The target is a TIM-barrel domain-containing protein of glycoside hydrolase family GH114, from Spirochaetales. Its binding site combines largely hydrophobic strands with helices and loops rich in aromatic and acidic residues.

Target sequence: MNYDLLIIDLFSNASTSLSQSDVSSLKTKQNGGTRLVIAYMSIGEAENYRFYWKQDWKTGSPSWLREENPEWPGNYAVRYWHPDWKKIIYGNSDAYLDRILAAGFDGVYLDKIDVFEYFEK

Starting 71-residue minibinder: MSLIEELFSYPPKKLKIKVLAALYKSVDDDGSIIVFNGKFYVIEDNKLYEIDEDGSLRLVENVKILILPKR

Modelled complex:
Amino acid sequence: MNYDLLIIDLFSNASTSLSQSDVSSLKTKQNGGTRLVIAYMSIGEAENYRFYWKQDWKTGSPSWLREENPEWPGNYAVRYWHPDWKKIIYGNSDAYLDRILAAGFDGVYLDKIDVFEYFEK
Amino acid sequence: MSLIEELFSYPPKKLKIKVLAALYKSVDDDGSIIVFNGKFYVIEDNKLYEIDEDGSLRLVENVKILILPKR
């Protein structure tokens, strides 16, 4: 297919991420042209199947982990300004964004940037 | 402050407010943006729009988009 922009998950399965060579190969169209490869990342909700999820996490523990989204089981609103959540998402080599960039993605598709509305009640 | 840090602000700062206002113009209203090459974009009706400096949306012509499920 000749798609110009591909939005995908860094992870092909719960424990397996795309390699640099996997991402590089996706940047080539079938016709030999190039495309942008963009990685999905939720920054307003924590997802309980992600690499960063701890088995003992539940609403209120850690304090920045809030209520489960009733429309998306396994997704929890987060106090996204909390330093511990920021450390999960960016600013160090183990962080989600840093892993996306290290795999060679061209950019990010940031989901749930409007979660502040949950906290505006 | 970096672009990414502004997206994590609470209460939302000027850049995040601009991005959110652009999202409210979208029918999809899924709270998602693309960040690429220092710029912000939204997807509406399978089309890519750049969020300009004044918060208006500008169509990026001739972009075929594929979004794969996250699960």

Binder strands 1 and 5 pair with the target backbone around Val108 to Leu110 and Leu5 to Ile7, respectively. Binder helix 1 lies against target Tyr90, and helix 2 against target Ile113. None of these binders has been made or assayed, so all structures and binding effects are predictions. Each step mutates the baseline, the best binder so far.

## Step 1: Ser9Glu + Asp29Asn

Ser9Glu + Asp29Asn is computed to be favorable and becomes the baseline. Binder Asp29 sits near the like charge of target Asp114, whereas neutral Asn29 has no steady contact. Glu9 only grazes target Tyr80, losing the backbone hydrogen bond of Ser9, and binder Leu7 gains contact with target Ile43. Relief of charge repulsion is a plausible cause, though neither mutation is tested alone.

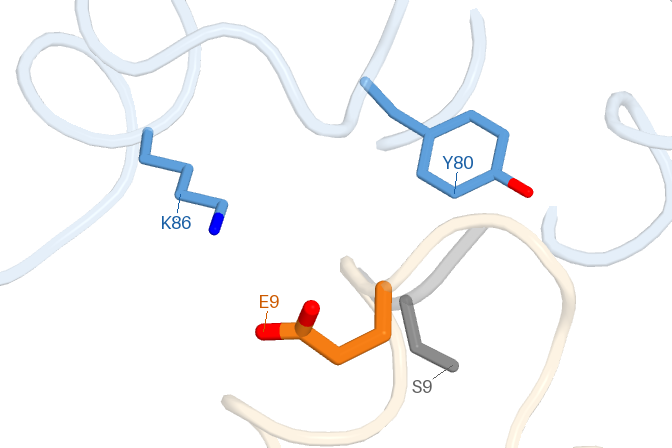
Ser9Glu with target Tyr80 and Lys86, showing the old side chain in gray, the new in orange and target residues in blue. Throughout, dashed lines are the polar contacts of just the one model drawn; the discussion ignores those that don't recur across predictions.

## Step 2: Lys16Tyr + Ile65Val

Lys16Tyr + Ile65Val is computed to be roughly neutral, so the baseline stands. In binder helix 2, Tyr16 keeps the lysine's hydrogen bond to the target Ile113 backbone and adds packing against target Tyr80 and Ile113. Val65, in strand 5, still touches target Leu5. Binder Leu7, Tyr10 and Leu20 give up some packing, which may cancel the gain.

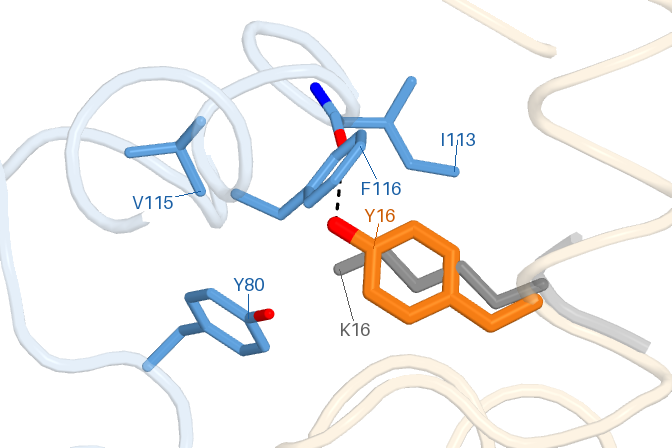
Lys16Tyr with target Tyr80, Ile113, Val115 and Phe116.

## Step 3: Glu9Arg + Leu23Tyr

The pair Glu9Arg + Leu23Tyr is computed to be unfavorable and is dropped. Binder Leu23, in helix 2, rests on target Ile113, but the bulkier tyrosine finds no lasting partner. Arg9 restores the backbone hydrogen bond to target Tyr80 while reversing the side chain's charge. Either the lost packing or the reversal could be responsible.

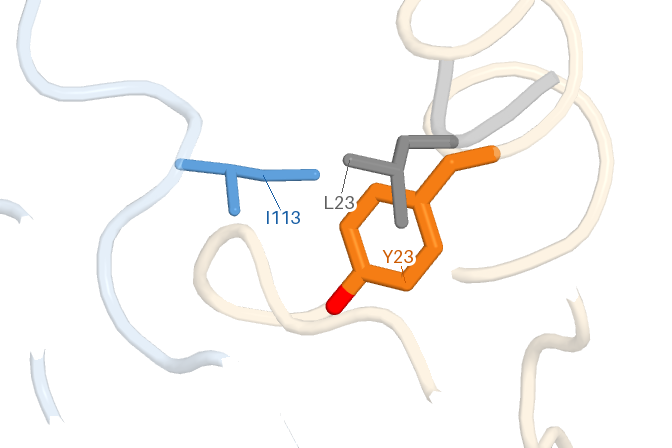
Leu23Tyr with target Ile113.

## Step 4: Lys64Glu + Pro69Val

With Lys64Glu + Pro69Val, the computed result is about unchanged, and neither is kept. Binder Glu64 retains the lysine's contact with target Tyr3 and its backbone bonds to target Asp4 and Leu5, suggesting that charge matters little here. Val69 adds packing against target Ile8 and Tyr40, but neighboring binder Lys70 lets go of Tyr40, perhaps an even trade.

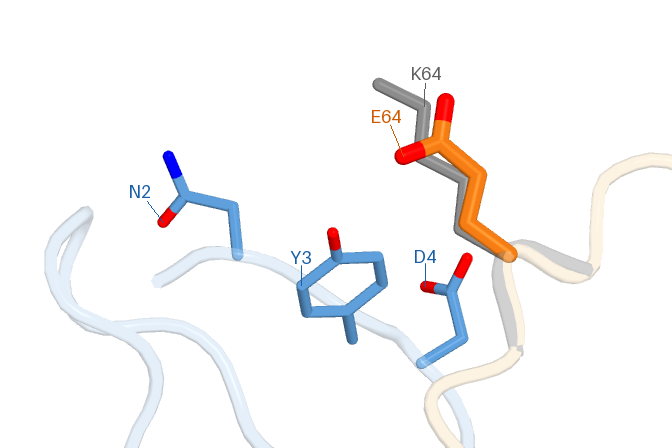
Lys64Glu with target Asn2, Tyr3 and Asp4.

## Step 5: Tyr10Ile + Ile65Phe

Tyr10Ile + Ile65Phe is computed to be unfavorable and is set aside. Binder Tyr10, in the loop after helix 1, lies among target Tyr80, Trp81, Phe116 and Phe119. Isoleucine reaches only Tyr80 and Trp81, and binder Pro12 also leaves target Phe116. Since Phe65 keeps the contact with target Leu5, poorer coverage of the aromatic cluster seems the likelier cause.

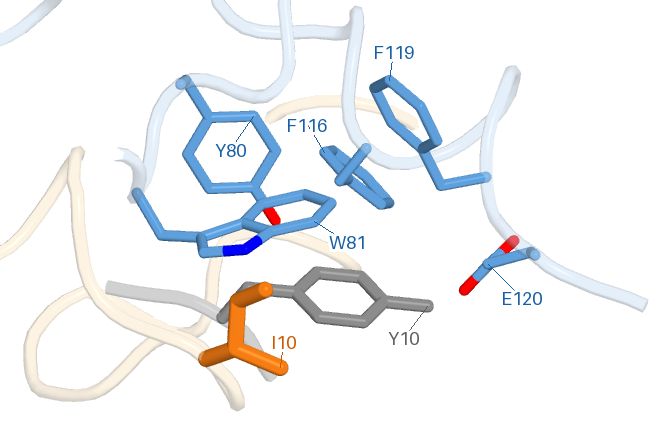
Tyr10Ile with target Tyr80, Trp81, Phe116, Phe119 and Glu120.

## Step 6: Tyr10Pro + Ile33Val

Computed to be unfavorable, Tyr10Pro + Ile33Val leaves the baseline in place. Of the tyrosine's aromatic partners, binder Pro10 keeps only target Trp81. In strand 1, Val33 preserves the isoleucine's backbone bond to target Leu110 and its packing with Leu110 and Ile113. The contacts point toward the missing ring, although the shorter valine may also contribute.

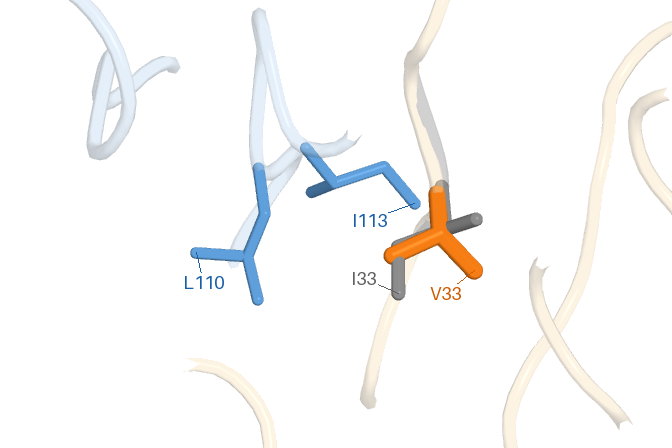
Ile33Val with target Leu110 and Ile113.

## Step 7: Phe8Tyr + Val63Leu

Phe8Tyr + Val63Leu is computed to be unfavorable and is not kept. Binder Phe8, in helix 1, nestles among target Ile43, Tyr80, Trp85, Lys86, Ile89 and Tyr90, as does its replacement. Leu63 meets target Asp4 and Leu5 more fully than valine, while binder Leu7 and Leu68 lose packing. Placing a hydroxyl in a mostly nonpolar pocket may be costly, but the contacts do not settle the cause.

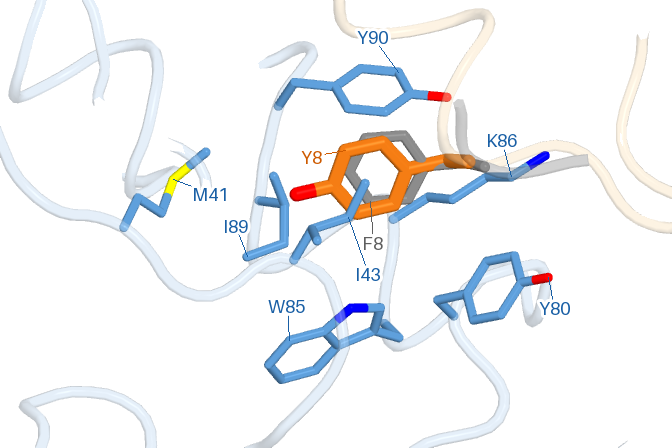
Phe8Tyr with target residues including Ile43, Trp85, Ile89 and Tyr90.

## Step 8: Leu23His + Ile34Asn

Leu23His + Ile34Asn is computed to be strongly unfavorable and is discarded. Binder Ile34, in strand 1, covers target Ile7, Ile38 and Tyr109, and polar asparagine holds none of them. The whole binder shifts: His23 meets target Leu36 in place of Ile113, and binder Gly31 loses its backbone bond to target Lys112. Removing a hydrophobic anchor plausibly unseats the strand, though His23 may share the blame.

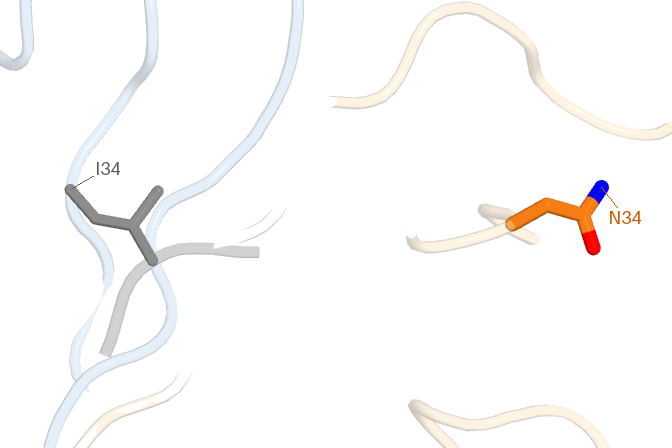
Ile34Asn, with the old binder overlaid on the new pose and no target residue near enough to draw.

## Step 9: Leu20Ile + Ser32Leu

The computed effect of Leu20Ile + Ser32Leu is strongly unfavorable, and the baseline holds. Binder Ser32 hydrogen-bonds to target Tyr109 and Asp111. Leucine has no hydroxyl and engages target Leu110 instead, while binder Gly31 loses its backbone bonds to target Lys112 and Ile113. Ile20 keeps the partners of Leu20, so disrupted hydrogen bonding at the start of strand 1 is the likelier explanation.

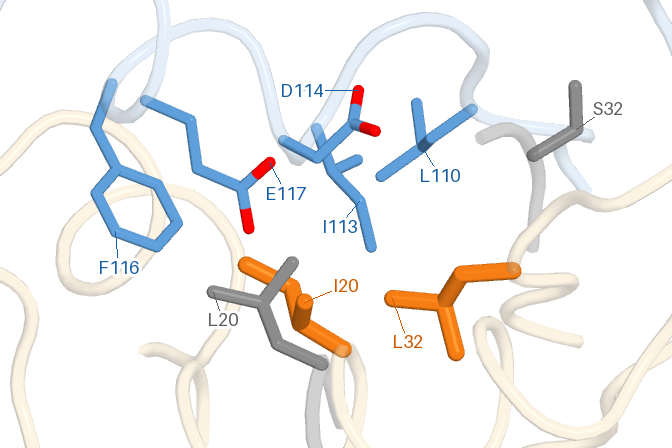
Leu20Ile + Ser32Leu with target Leu110, Ile113, Asp114, Phe116 and Glu117, the old binder overlaid on the new pose.

## Step 10: Phe8Tyr + Tyr10Phe

Phe8Tyr + Tyr10Phe is computed to be unfavorable and is dropped. Binder Tyr8 loses the phenylalanine's contact with target Trp85. Phe10 keeps target Tyr80 and Trp81 but loses Phe116 and Phe119. A hydroxyl may be unwelcome at position 8 and useful at position 10, though this step cannot separate the two.

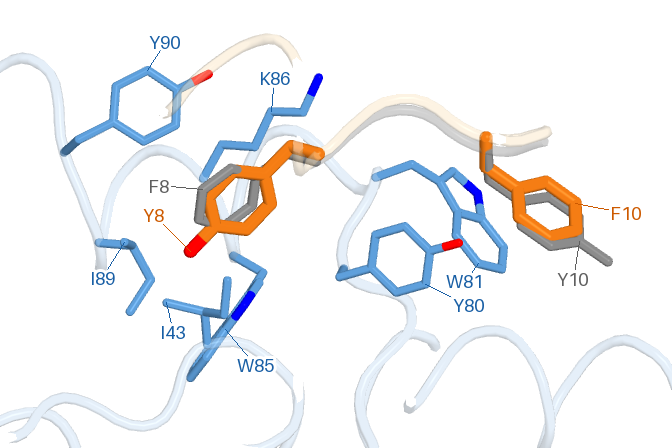
Phe8Tyr + Tyr10Phe with target residues including Tyr80, Trp81, Trp85 and Tyr90.

## Step 11: Glu5Lys + Leu23Arg

Glu5Lys + Leu23Arg is computed to be favorable, and both mutations join the baseline. Binder Arg23 trades the leucine's packing against target Ile113 for salt bridges to target Asp114 and Glu117. Lys5 touches target Tyr90 just as glutamate does. Along helix 2, binder Leu20 loses its contacts while Leu15 settles against target Tyr80, Ile113 and Phe116. Matching the acidic patch probably helps, although the repacking and Lys5 may contribute.

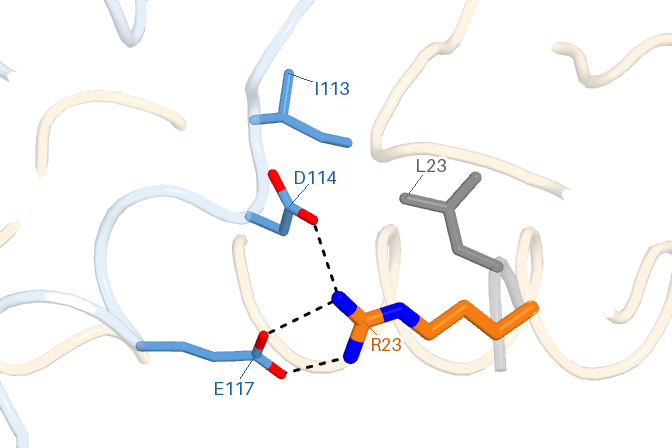
Leu23Arg with target Ile113, Asp114 and Glu117.

## Step 12: Glu9Ser + Ile33Val

Against this baseline, Glu9Ser + Ile33Val is computed to be unfavorable and is not kept. Binder Ser9 makes the backbone bond to target Tyr80 that Glu9 now also makes. Val33 retains the isoleucine's contacts and adds packing with target Leu110. Elsewhere, binder Leu15 loses its packing while Tyr10 and Leu20 regain some. These exchanges do not clearly explain the result.

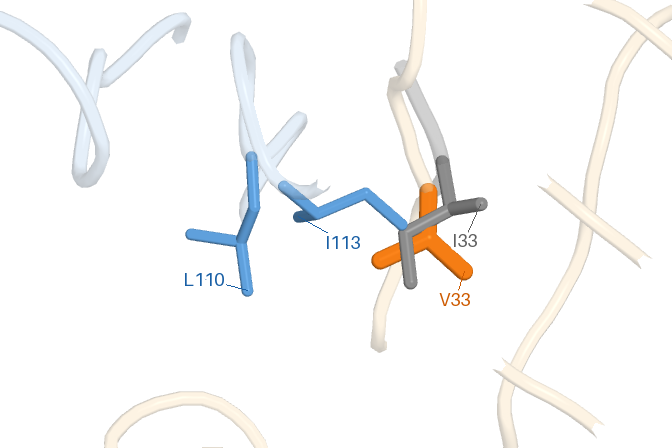
Ile33Val with target Leu110 and Ile113.

## Step 13: Phe8Tyr + Leu66Val

Phe8Tyr + Leu66Val is computed to be strongly unfavorable and is discarded. Unlike phenylalanine, binder Tyr8 misses target Ile43 and Trp85, and binder Met1 and Leu7 also lose hydrophobic contacts. Val66 keeps the leucine's strand pairing and its packing with target Tyr3 and Leu6. This again suggests that the pocket disfavors a hydroxyl, though the smaller valine could add to the penalty.

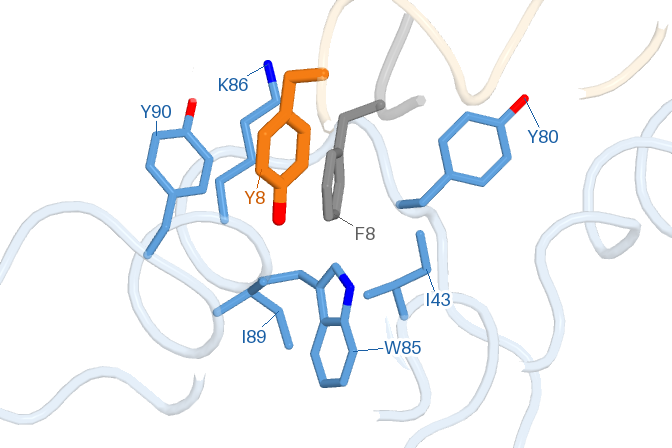
Phe8Tyr with target Ile43, Tyr80, Trp85, Lys86, Ile89 and Tyr90.

## Step 14: Arg23Asn + Ile33Ala

Together, Arg23Asn + Ile33Ala are computed to be unfavorable, so the baseline stays. Short, neutral Asn23 gives up the salt bridges to target Asp114 and Glu117. Ala33 keeps the backbone bond to target Leu110 but no longer reaches target Ile113. Binder Leu15 also loses its packing, while Tyr10 gains contacts. Both the missing charge and the reduced hydrophobic bulk could matter.

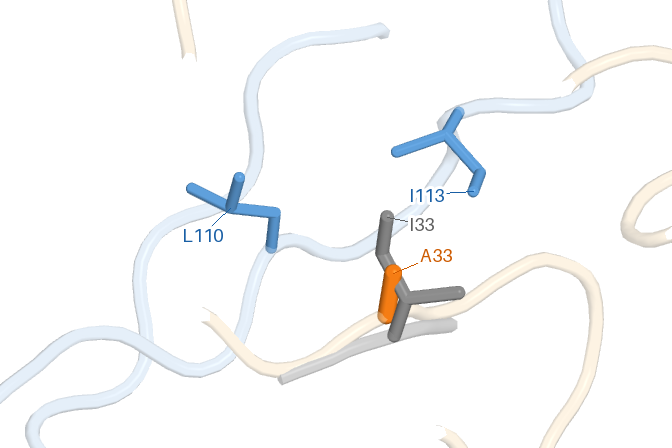
Ile33Ala with target Leu110 and Ile113.

## Step 15: Leu7Val + Tyr10Asp

Leu7Val + Tyr10Asp is computed to be strongly unfavorable and is dropped. Binder Val7 still touches target Ile43, but Asp10 abandons target Tyr80 and Trp81. The losses spread to binder Phe8, Glu9 and Pro12, which release target Trp85, Tyr80 and Phe116, respectively. A small carboxylate probably suits this aromatic surface poorly and unsettles the surrounding loop.

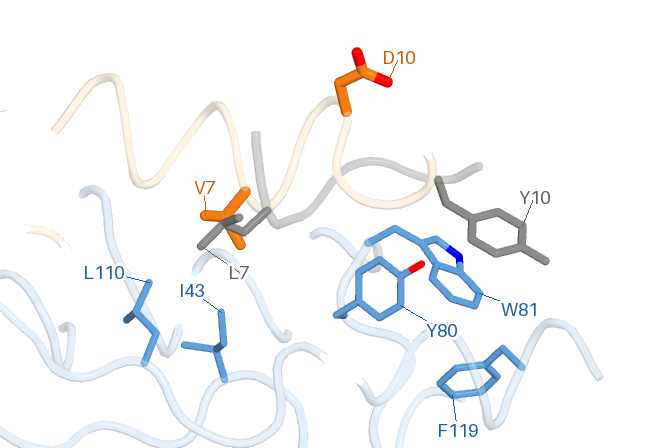
Leu7Val + Tyr10Asp with target Ile43, Tyr80, Trp81, Leu110 and Phe119.

## Step 16: Tyr10His + Phe36Tyr

For Tyr10His + Phe36Tyr, the computed effect is unfavorable, and neither is kept. Binder His10 stays against target Tyr80 and Trp81 and adds a hydrogen bond to Tyr80, but binder Glu9 and Leu15 lose hold of that residue. In strand 1, binder Phe36 covers target Leu5, Leu36 and Ile38, whereas tyrosine meets target Leu36 and Asp106. Greater polarity at either position may compromise packing.

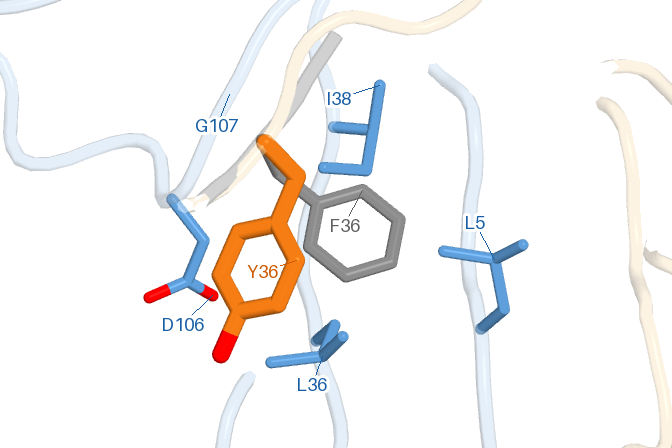
Phe36Tyr with target Leu5, Leu36, Ile38, Asp106 and Gly107.

## The best design

The best design comes from step 11 and carries Glu5Lys + Ser9Glu + Leu23Arg + Asp29Asn. It is computed to be far more favorable than the start, and its interface is predicted with confidence.

Final sequence: MSLIKELFEYPPKKLKIKVLAARYKSVDNDGSIIVFNGKFYVIEDNKLYEIDEDGSLRLVENVKILILPKR

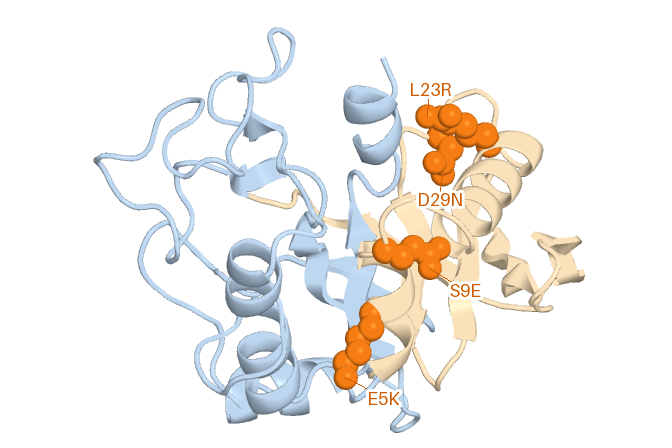
The final complex, with the target in pale blue, the binder in pale orange and side chains that differ from the start as orange spheres.

## What the predictions favor

The predictions favor a binder that pairs with the target backbone through binder residues 31 to 35 and 64 to 68. Strand 1 does best with small, hydrogen-bonding Ser32 beside target Tyr109 and Asp111, followed by hydrophobic Ile33, Ile34 and Phe36. Binder Phe8 suits the pocket around target Ile43 and Trp85, and every pair that replaces binder Tyr10, beside target Tyr80 and Trp81, fares worse. Near target Asp114 and Glu117, the preference is for a long, positive side chain at binder position 23 and a neutral one at 29. Binder positions 16, 64, 65 and 69 appear to allow some variation.

The changes to avoid are a hydroxyl at binder position 8 or 36, a small acid at 10, nonpolar bulk at 32, a shorter side chain at 33 and a polar one at 34. Because all mutations come in pairs, each of these single-position preferences remains an inference from predicted structures.